# Mutational analysis of a minibinder against ferrous iron transport protein A

The target was ferrous iron transport protein A from unclassified Cyanobacteriota.

Target sequence: MVSVALPPEQQDIDRPLSHCKPGDRVTITRLSSPYVASMATRLGLVEGCTVTCQAVVPSGPVVVRRGGMELAIGRAYAAEIMVKKTHSAMEALV

Starting binder sequence: HMNPDEQKKLREEMLAEQKKLSKTFTKTFDEQMAKNKDEDKIQALDRYKIQFEGLQGDLLNTIKELEKDPGNEQLVKDAKAILQYMQEKIEKAQ

The predicted pose of the binder on its target:
Amino acid sequence: MVSVALPPEQQDIDRPLSHCKPGDRVTITRLSSPYVASMATRLGLVEGCTVTCQAVVPSGPVVVRRGGMELAIGRAYAAEIMVKKTHSAMEALV
Amino acid sequence: HMNPDEQKKLREEMLAEQKKLSKTFTKTFDEQMAKNKDEDKIQALDRYKIQFEGLQGDLLNTIKELEKDPGNEQLVKDAKAILQYMQEKIEKAQ
Repeated sequence: MVSVALPPEQQDIDRPLSHCKPGDRVTITRLSSPYVASMATRLGLVEGCTVTCQAVVPSGPVVVRRGGMELAIGRAYAAEIMVKKTHSAMEALV
Repeated sequence: HMNPDEQKKLREEMLAEQKKLSKTFTKTFDEQMAKNKDEDKIQALDRYKIQFEGLQGDLLNTIKELEKDPGNEQLVKDAKAILQYMQEKIEKAQ
């Protein structure tokens, strides 16, 4: 049941996107400032959106995948995008 | 904990990853500009600008760290070339 397995806030503490690891599937829970919210929305990254962390450059950008599109998020912006972990990459089967 | 050789290697790897990301985003941008209608081109340019701003911040931090060691002159030039390339793409598309 991908759509209603568990509320995300029951499983994980909010953390910055910049602290995720490659392979993490995360749901955006909060966009900390109006500027970051505007920037993220223009990239299609809104609260409730689920993305996969594809890569984390040490002290550099975070790459996420949303649908078929990869997006690089500068580290300063990624630090202001709060997320919670969701299902693993094996979402299709339980 | 890292010795100077390990720190230099890490920074080289960070720059290589940032260069790879720049090329990927520029390729995606070029493809969108070639195939899309005018309104979609405006959105593609906006996404590219947002991603450039984030990458620029991260690359400038990388350049600052590289400049601490005169032996990194070529790496500094490479990092600056990435930023110049993306900026020129934006200027031509505006």

All structures and outcomes below came from computational predictions assessed at the interface, not from measurements.

## 1. F25->D/D46->N

Binder mutations F25->D/D46->N were predicted to bind far more weakly than the starting design, the initial baseline. F25 in helix 1 had packed against target L71 and A72, while D46 in helix 2 formed a salt bridge with target R42. No reliable pose emerged, plausibly because a hydrophobic contact and a charge pair were removed together.

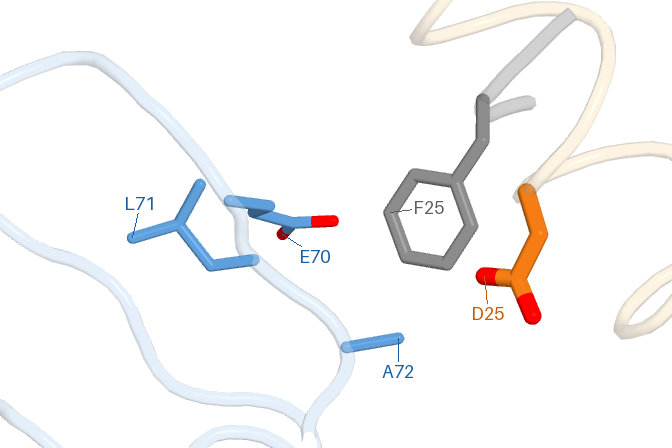
F25->D overlaid on the baseline pose near target E70, L71 and A72, with the old side chain gray, the new one orange and the target blue. Each close-up shows one of several predicted models, with close polar atoms joined by dashes; the description keeps to bonds found in a majority of the models.

## 2. L21->Q/Q84->I

L21->Q/Q84->I ranked far lower and could not be placed confidently. L21 in helix 1 had rested on target P61 and V63, a nonpolar patch probably ill suited to glutamine. Q84 in helix 3 had no consistent target contact.

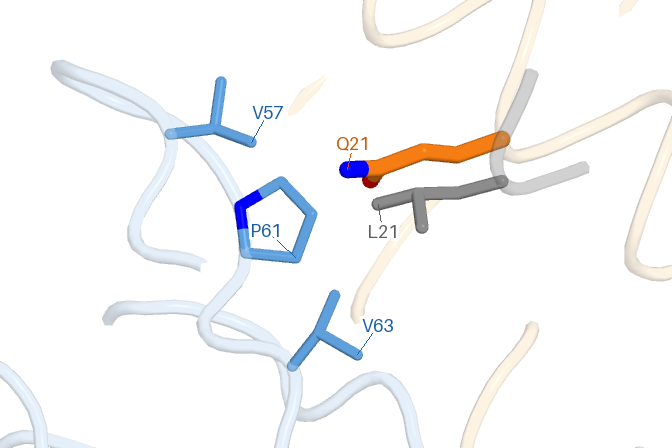
L21->Q beside target V57, P61 and V63.

## 3. I50->T/L55->Y

I50->T/L55->Y was expected to reduce affinity sharply, and its pose was uncertain. In helix 2, I50 had packed against target M39, R42 and L43, and L55 against P61. Threonine offers less hydrophobic surface and tyrosine needs more room, so either could have disturbed the fit.

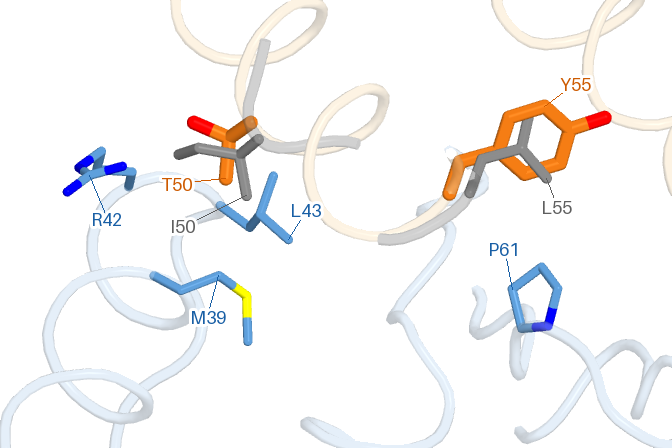
I50->T/L55->Y with target M39, R42, L43 and P61.

## 4. L21->Q/A93->V

L21->Q/A93->V also ranked far below the baseline, without a dependable pose. A93 in helix 3 had no stable target contact. The repeated result pointed to, without proving, a need for leucine's packing on target P61 and V63.

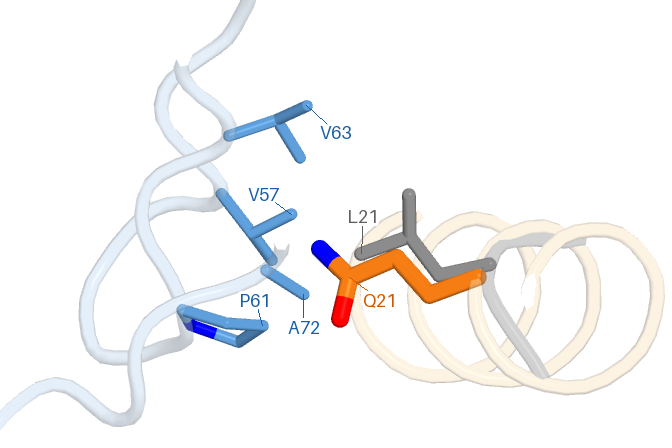
L21->Q overlaid on the baseline pose near target V57, P61, V63 and A72.

## 5. Q18->L/Q51->W

Q18->L/Q51->W was predicted to bind more weakly. Q18 in helix 1 had grazed target V57, G60 and P61, whereas L18 made no lasting contact. Q51 in helix 2 had packed on target L71 and hydrogen-bonded to the A72 backbone; W51 only packed on A72.

The binder shifted, its T62 bonding to the target S59 backbone and its D78 reaching V57 and P58. These gains apparently did not offset the lost Q51 bond and lost packing by binder L21 and F25.

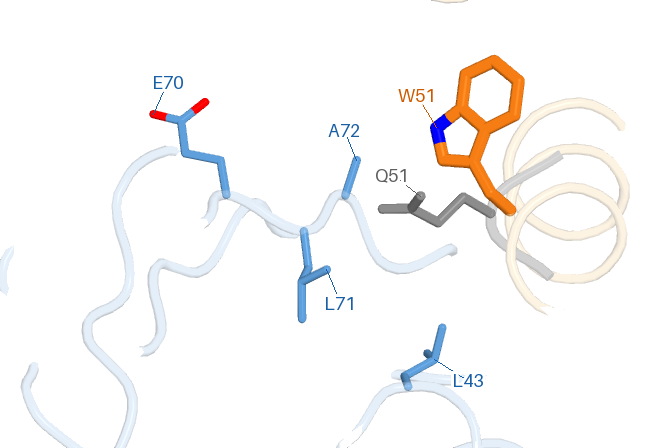
Q51->W beside target L43, E70, L71 and A72.

## 6. Q51->W/G54->K

Expected affinity fell steeply with Q51->W/G54->K, which yielded no credible pose. Besides replacing Q51, it put a long, charged side chain where G54 in helix 2 had brushed target G74 and Y77, possibly crowding the interface.

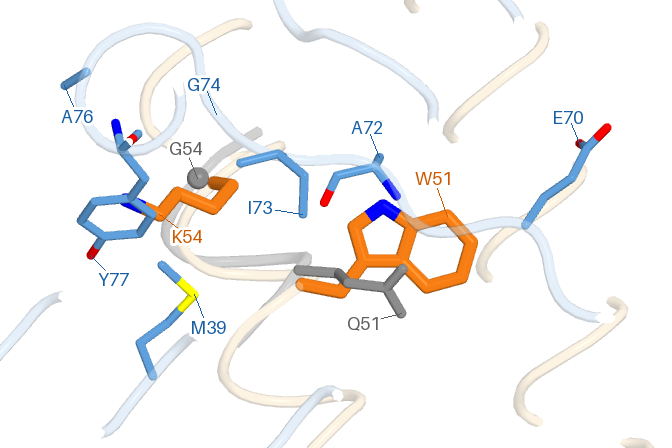
Q51->W/G54->K overlaid on the baseline pose near target M39, A72, G74 and Y77.

## 7. Q51->V/D58->F

Q51->V/D58->F ranked much lower, with its placement unresolved. D58 in helix 2 had nestled against target G60, P61, G74 and R75 and hydrogen-bonded to the R75 backbone. Neither new side chain can form hydrogen bonds, which likely cost two anchors to the target backbone.

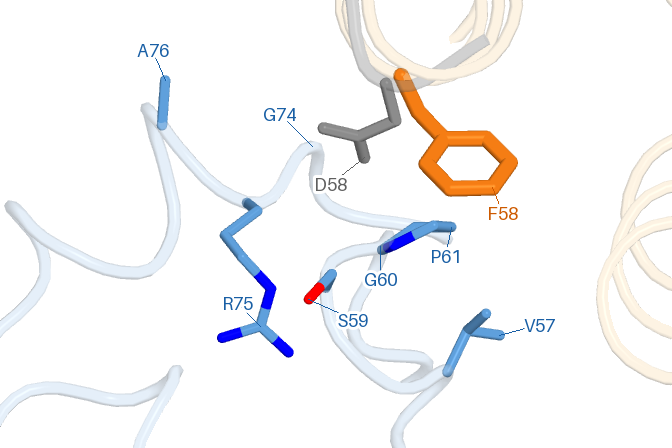
D58->F overlaid on the baseline pose near target G60, P61, G74 and R75.

## 8. I50->V/Q51->K

Much weaker binding was predicted for I50->V/Q51->K, and no pose was well supported. Valine may have filled the target M39/R42/L43 patch less completely, and lysine lacks the amide with which Q51 presumably engaged target A72.

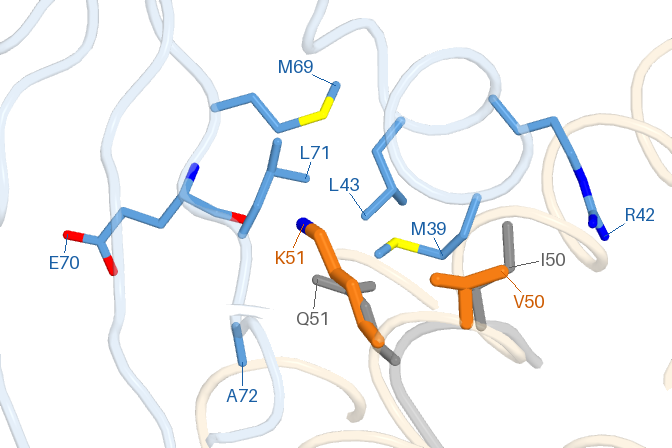
I50->V/Q51->K overlaid on the baseline pose near target M39, L43, L71 and A72.

## 9. L10->F/I50->K

L10->F/I50->K ranked far lower and left the complex poorly defined. L10 in helix 1 had packed on target P58. Lysine at position 50 would bring positive charge beside target R42 and hydrophobic M39 and L43, a likely mismatch, although the two mutations were not separated.

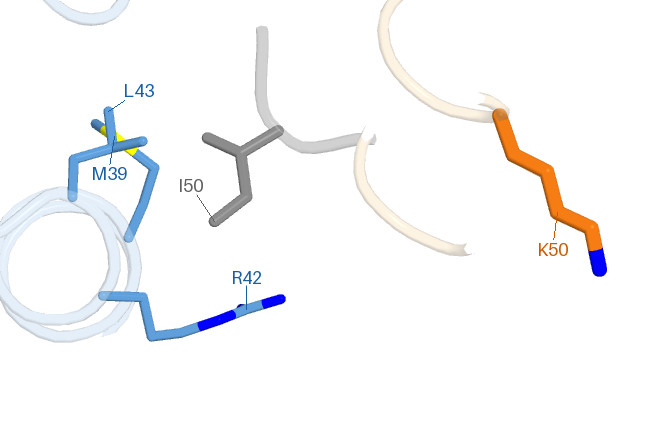
I50->K overlaid on the baseline pose near target M39, R42 and L43.

## 10. F25->Y/G54->P

F25->Y/G54->P was expected to reduce affinity greatly, and no trustworthy pose resulted. Tyrosine added a hydroxyl to the ring that had contacted target L71 and A72, while proline may have distorted binder helix 2.

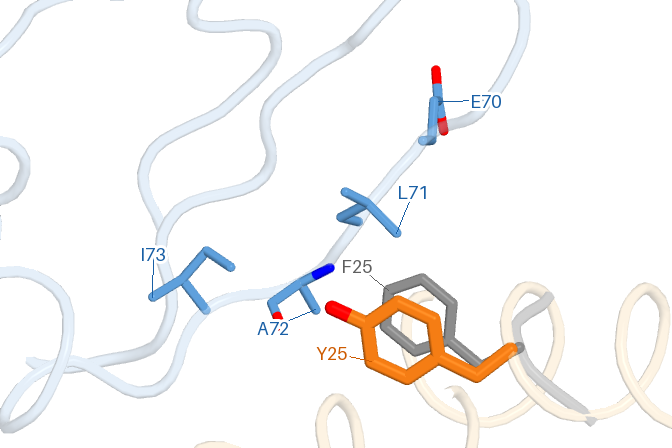
F25->Y overlaid on the baseline pose near target E70, L71, A72 and I73.

## 11. F25->Y/R47->F

F25->Y/R47->F likewise ranked far lower, with an uncertain orientation. R47 in helix 2 had packed on target L43. The rigid ring may have fitted poorly there, or the recurring Y25 may have been responsible.

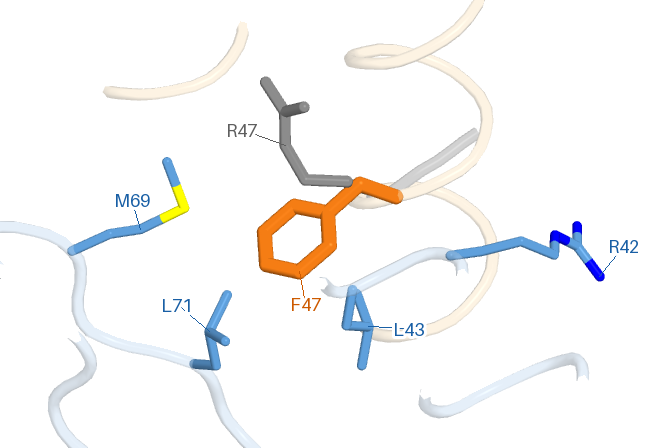
R47->F overlaid on the baseline pose near target R42, L43, M69 and L71.

## 12. L59->V/K89->R

L59->V/K89->R was predicted to bind more tightly and became the baseline. Neither position 59 in helix 2 nor position 89 in helix 3 consistently touched the target, before or after. Binder F25 gained packing on target E70, suggesting an indirect adjustment, but the contacts did not reveal which mutation mattered.

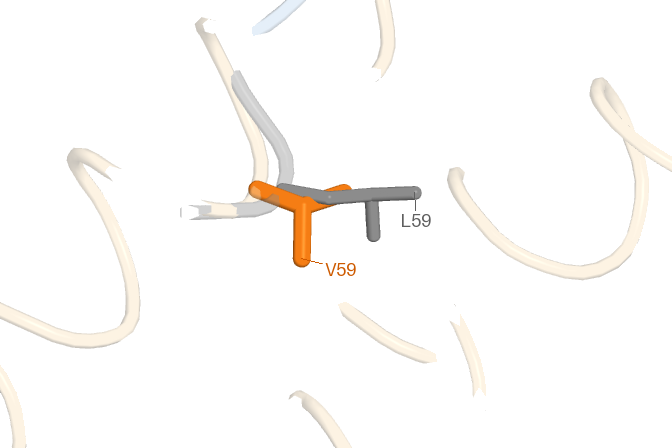
L59->V, with no target residue close enough to be drawn.

## 13. M14->Y/E53->D

M14->Y/E53->D ranked far below the new baseline. M14 in helix 1 had packed on target V57, whereas Y14 lay against P58 and S59. E53 in helix 2 had hydrogen-bonded to target Y35 and Y77; the shorter D53 reached only Y77. Binder L55 also lost contact with target A72, so the cause remained ambiguous.

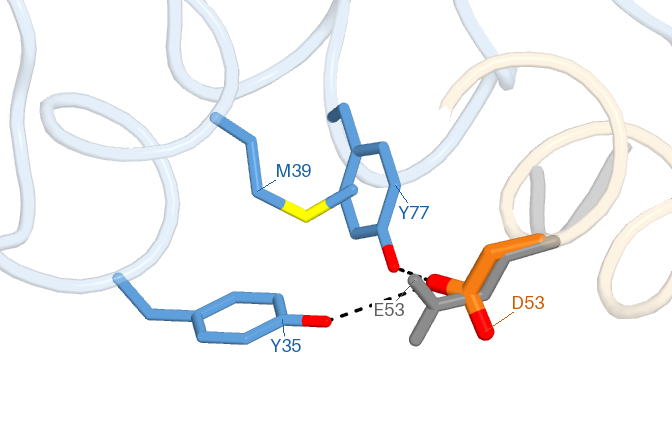
E53->D beside target Y35, M39 and Y77.

## 14. Q18->W/G54->A

A large drop in affinity was expected for Q18->W/G54->A, which had no convincing pose. Both original residues had only skimmed the target, Q18 at P61 and G54 at G74 and Y77. Such light contact may have concealed a lack of room for larger side chains.

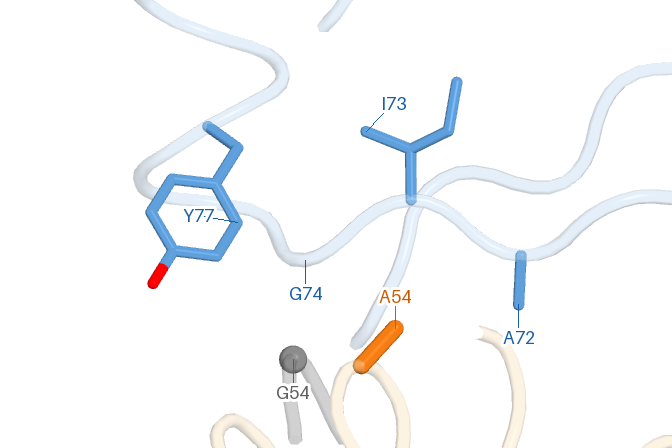
G54->A beside target A72, I73, G74 and Y77.

## 15. M14->W/E17->Q

M14->W/E17->Q was predicted to bind far more weakly. W14 traded methionine's contact with target V57 for packing on S59 and a hydrogen bond to the P58 backbone. Q17, like E17, packed on V57. Binder F25 lost target E70 and L71, hinting that the bulky ring unsettled helix 1.

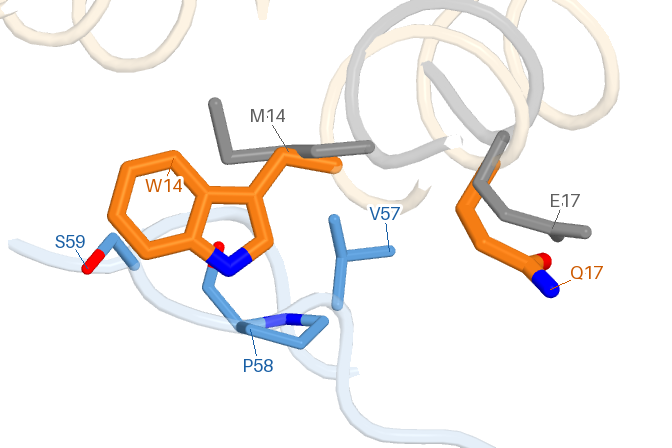
M14->W/E17->Q with target V57, P58 and S59.

## 16. L55->S/D58->T

L55->S/D58->T ranked much lower and could not be positioned reliably. Serine probably could not replace leucine's packing on target P61 and A72, and threonine lacks the carboxylate suited to the target R75 backbone.

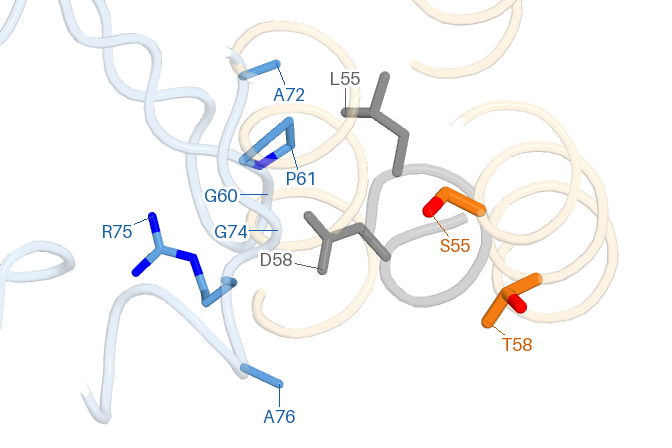
L55->S/D58->T overlaid on the baseline pose near target P61, A72, G74 and R75.

## 17. Q51->F/G54->T

Predicted binding was far weaker for Q51->F/G54->T, again without a settled pose. Phenylalanine could not reproduce the hydrogen bond to target A72, and branched threonine may have crowded target G74 and Y77.

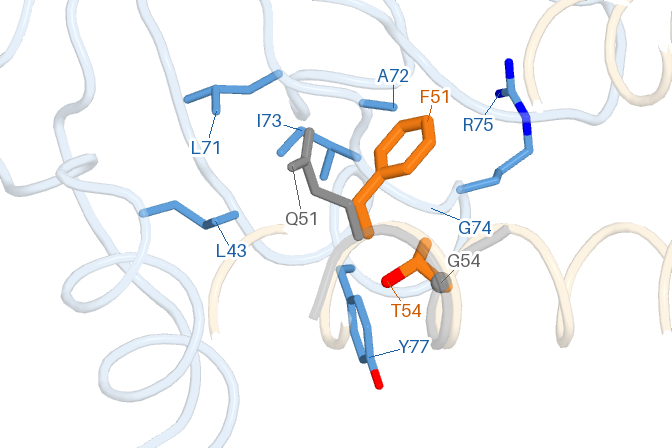
Q51->F/G54->T overlaid on the baseline pose near target L71, A72, G74 and Y77.

## 18. R47->S/E53->D

R47->S/E53->D was expected to enhance affinity greatly and was retained. R47 had packed on target L43 and M69, whereas S47 only grazed R42, L43 and L71. D53 kept neither of the E53 bonds to target Y35 and Y77.

The pose shifted: binder E17 left target V57 and L21 left P61 and V63, while binder T62 hydrogen-bonded to target S59 and binder D78 packed on V57. The smaller side chains may have permitted this reseating. Since E53->D also appeared in the much lower-ranked variant 13, its effect seemed at most context dependent.

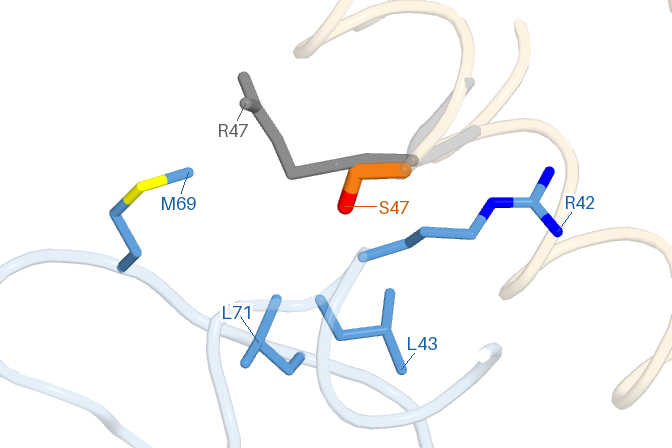
R47->S beside target R42, L43, M69 and L71.

## Final design and target preferences

Variant 18 was the best overall, carrying R47->S/E53->D/L59->V/K89->R. It ranked far above the starting design and had a confidently predicted interface.

Final binder sequence: HMNPDEQKKLREEMLAEQKKLSKTFTKTFDEQMAKNKDEDKIQALDSYKIQFDGLQGDVLNTIKELEKDPGNEQLVKDAKAILQYMQERIEKAQ

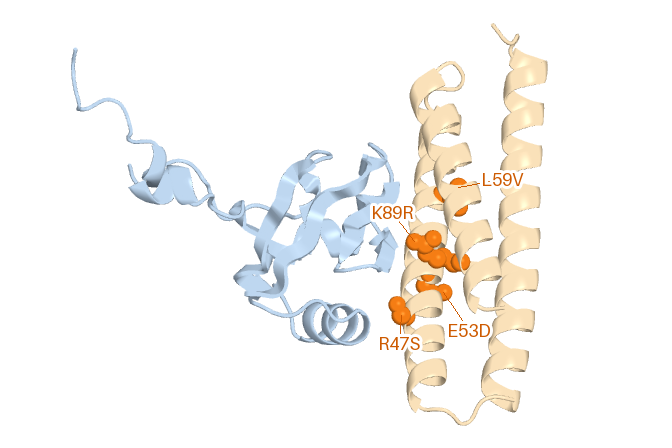
The final complex, with the target pale blue, the binder pale orange and side chains that differ from the start as orange spheres.

The predictions favored a core on binder helix 2. It combined acidic D46 opposite target R42, hydrophobic I50 on M39/R42/L43 and L55 on P61/A72, and polar Q51 and D58 bonded to the A72 and R75 backbones.

In the final pose, helix 3 rather than helix 1 supplied the flanking contacts. Binder D78 joined T62 in hydrogen bonding to target S59, I82 packed on V57/G60/P61, and Y85 covered V63. Binder R89 formed a salt bridge with target E70, although binder E88 placed a like charge nearby.

The predictions favored keeping this core and glycine at position 54, with a small residue at 47 alongside D53. They disfavored smaller or charged residues at 50, replacement of Q51 or D58 and, in the earlier pose, aromatics at 14 or changes to L21 and F25. Because all mutations came in pairs, these single-position preferences remained inferences.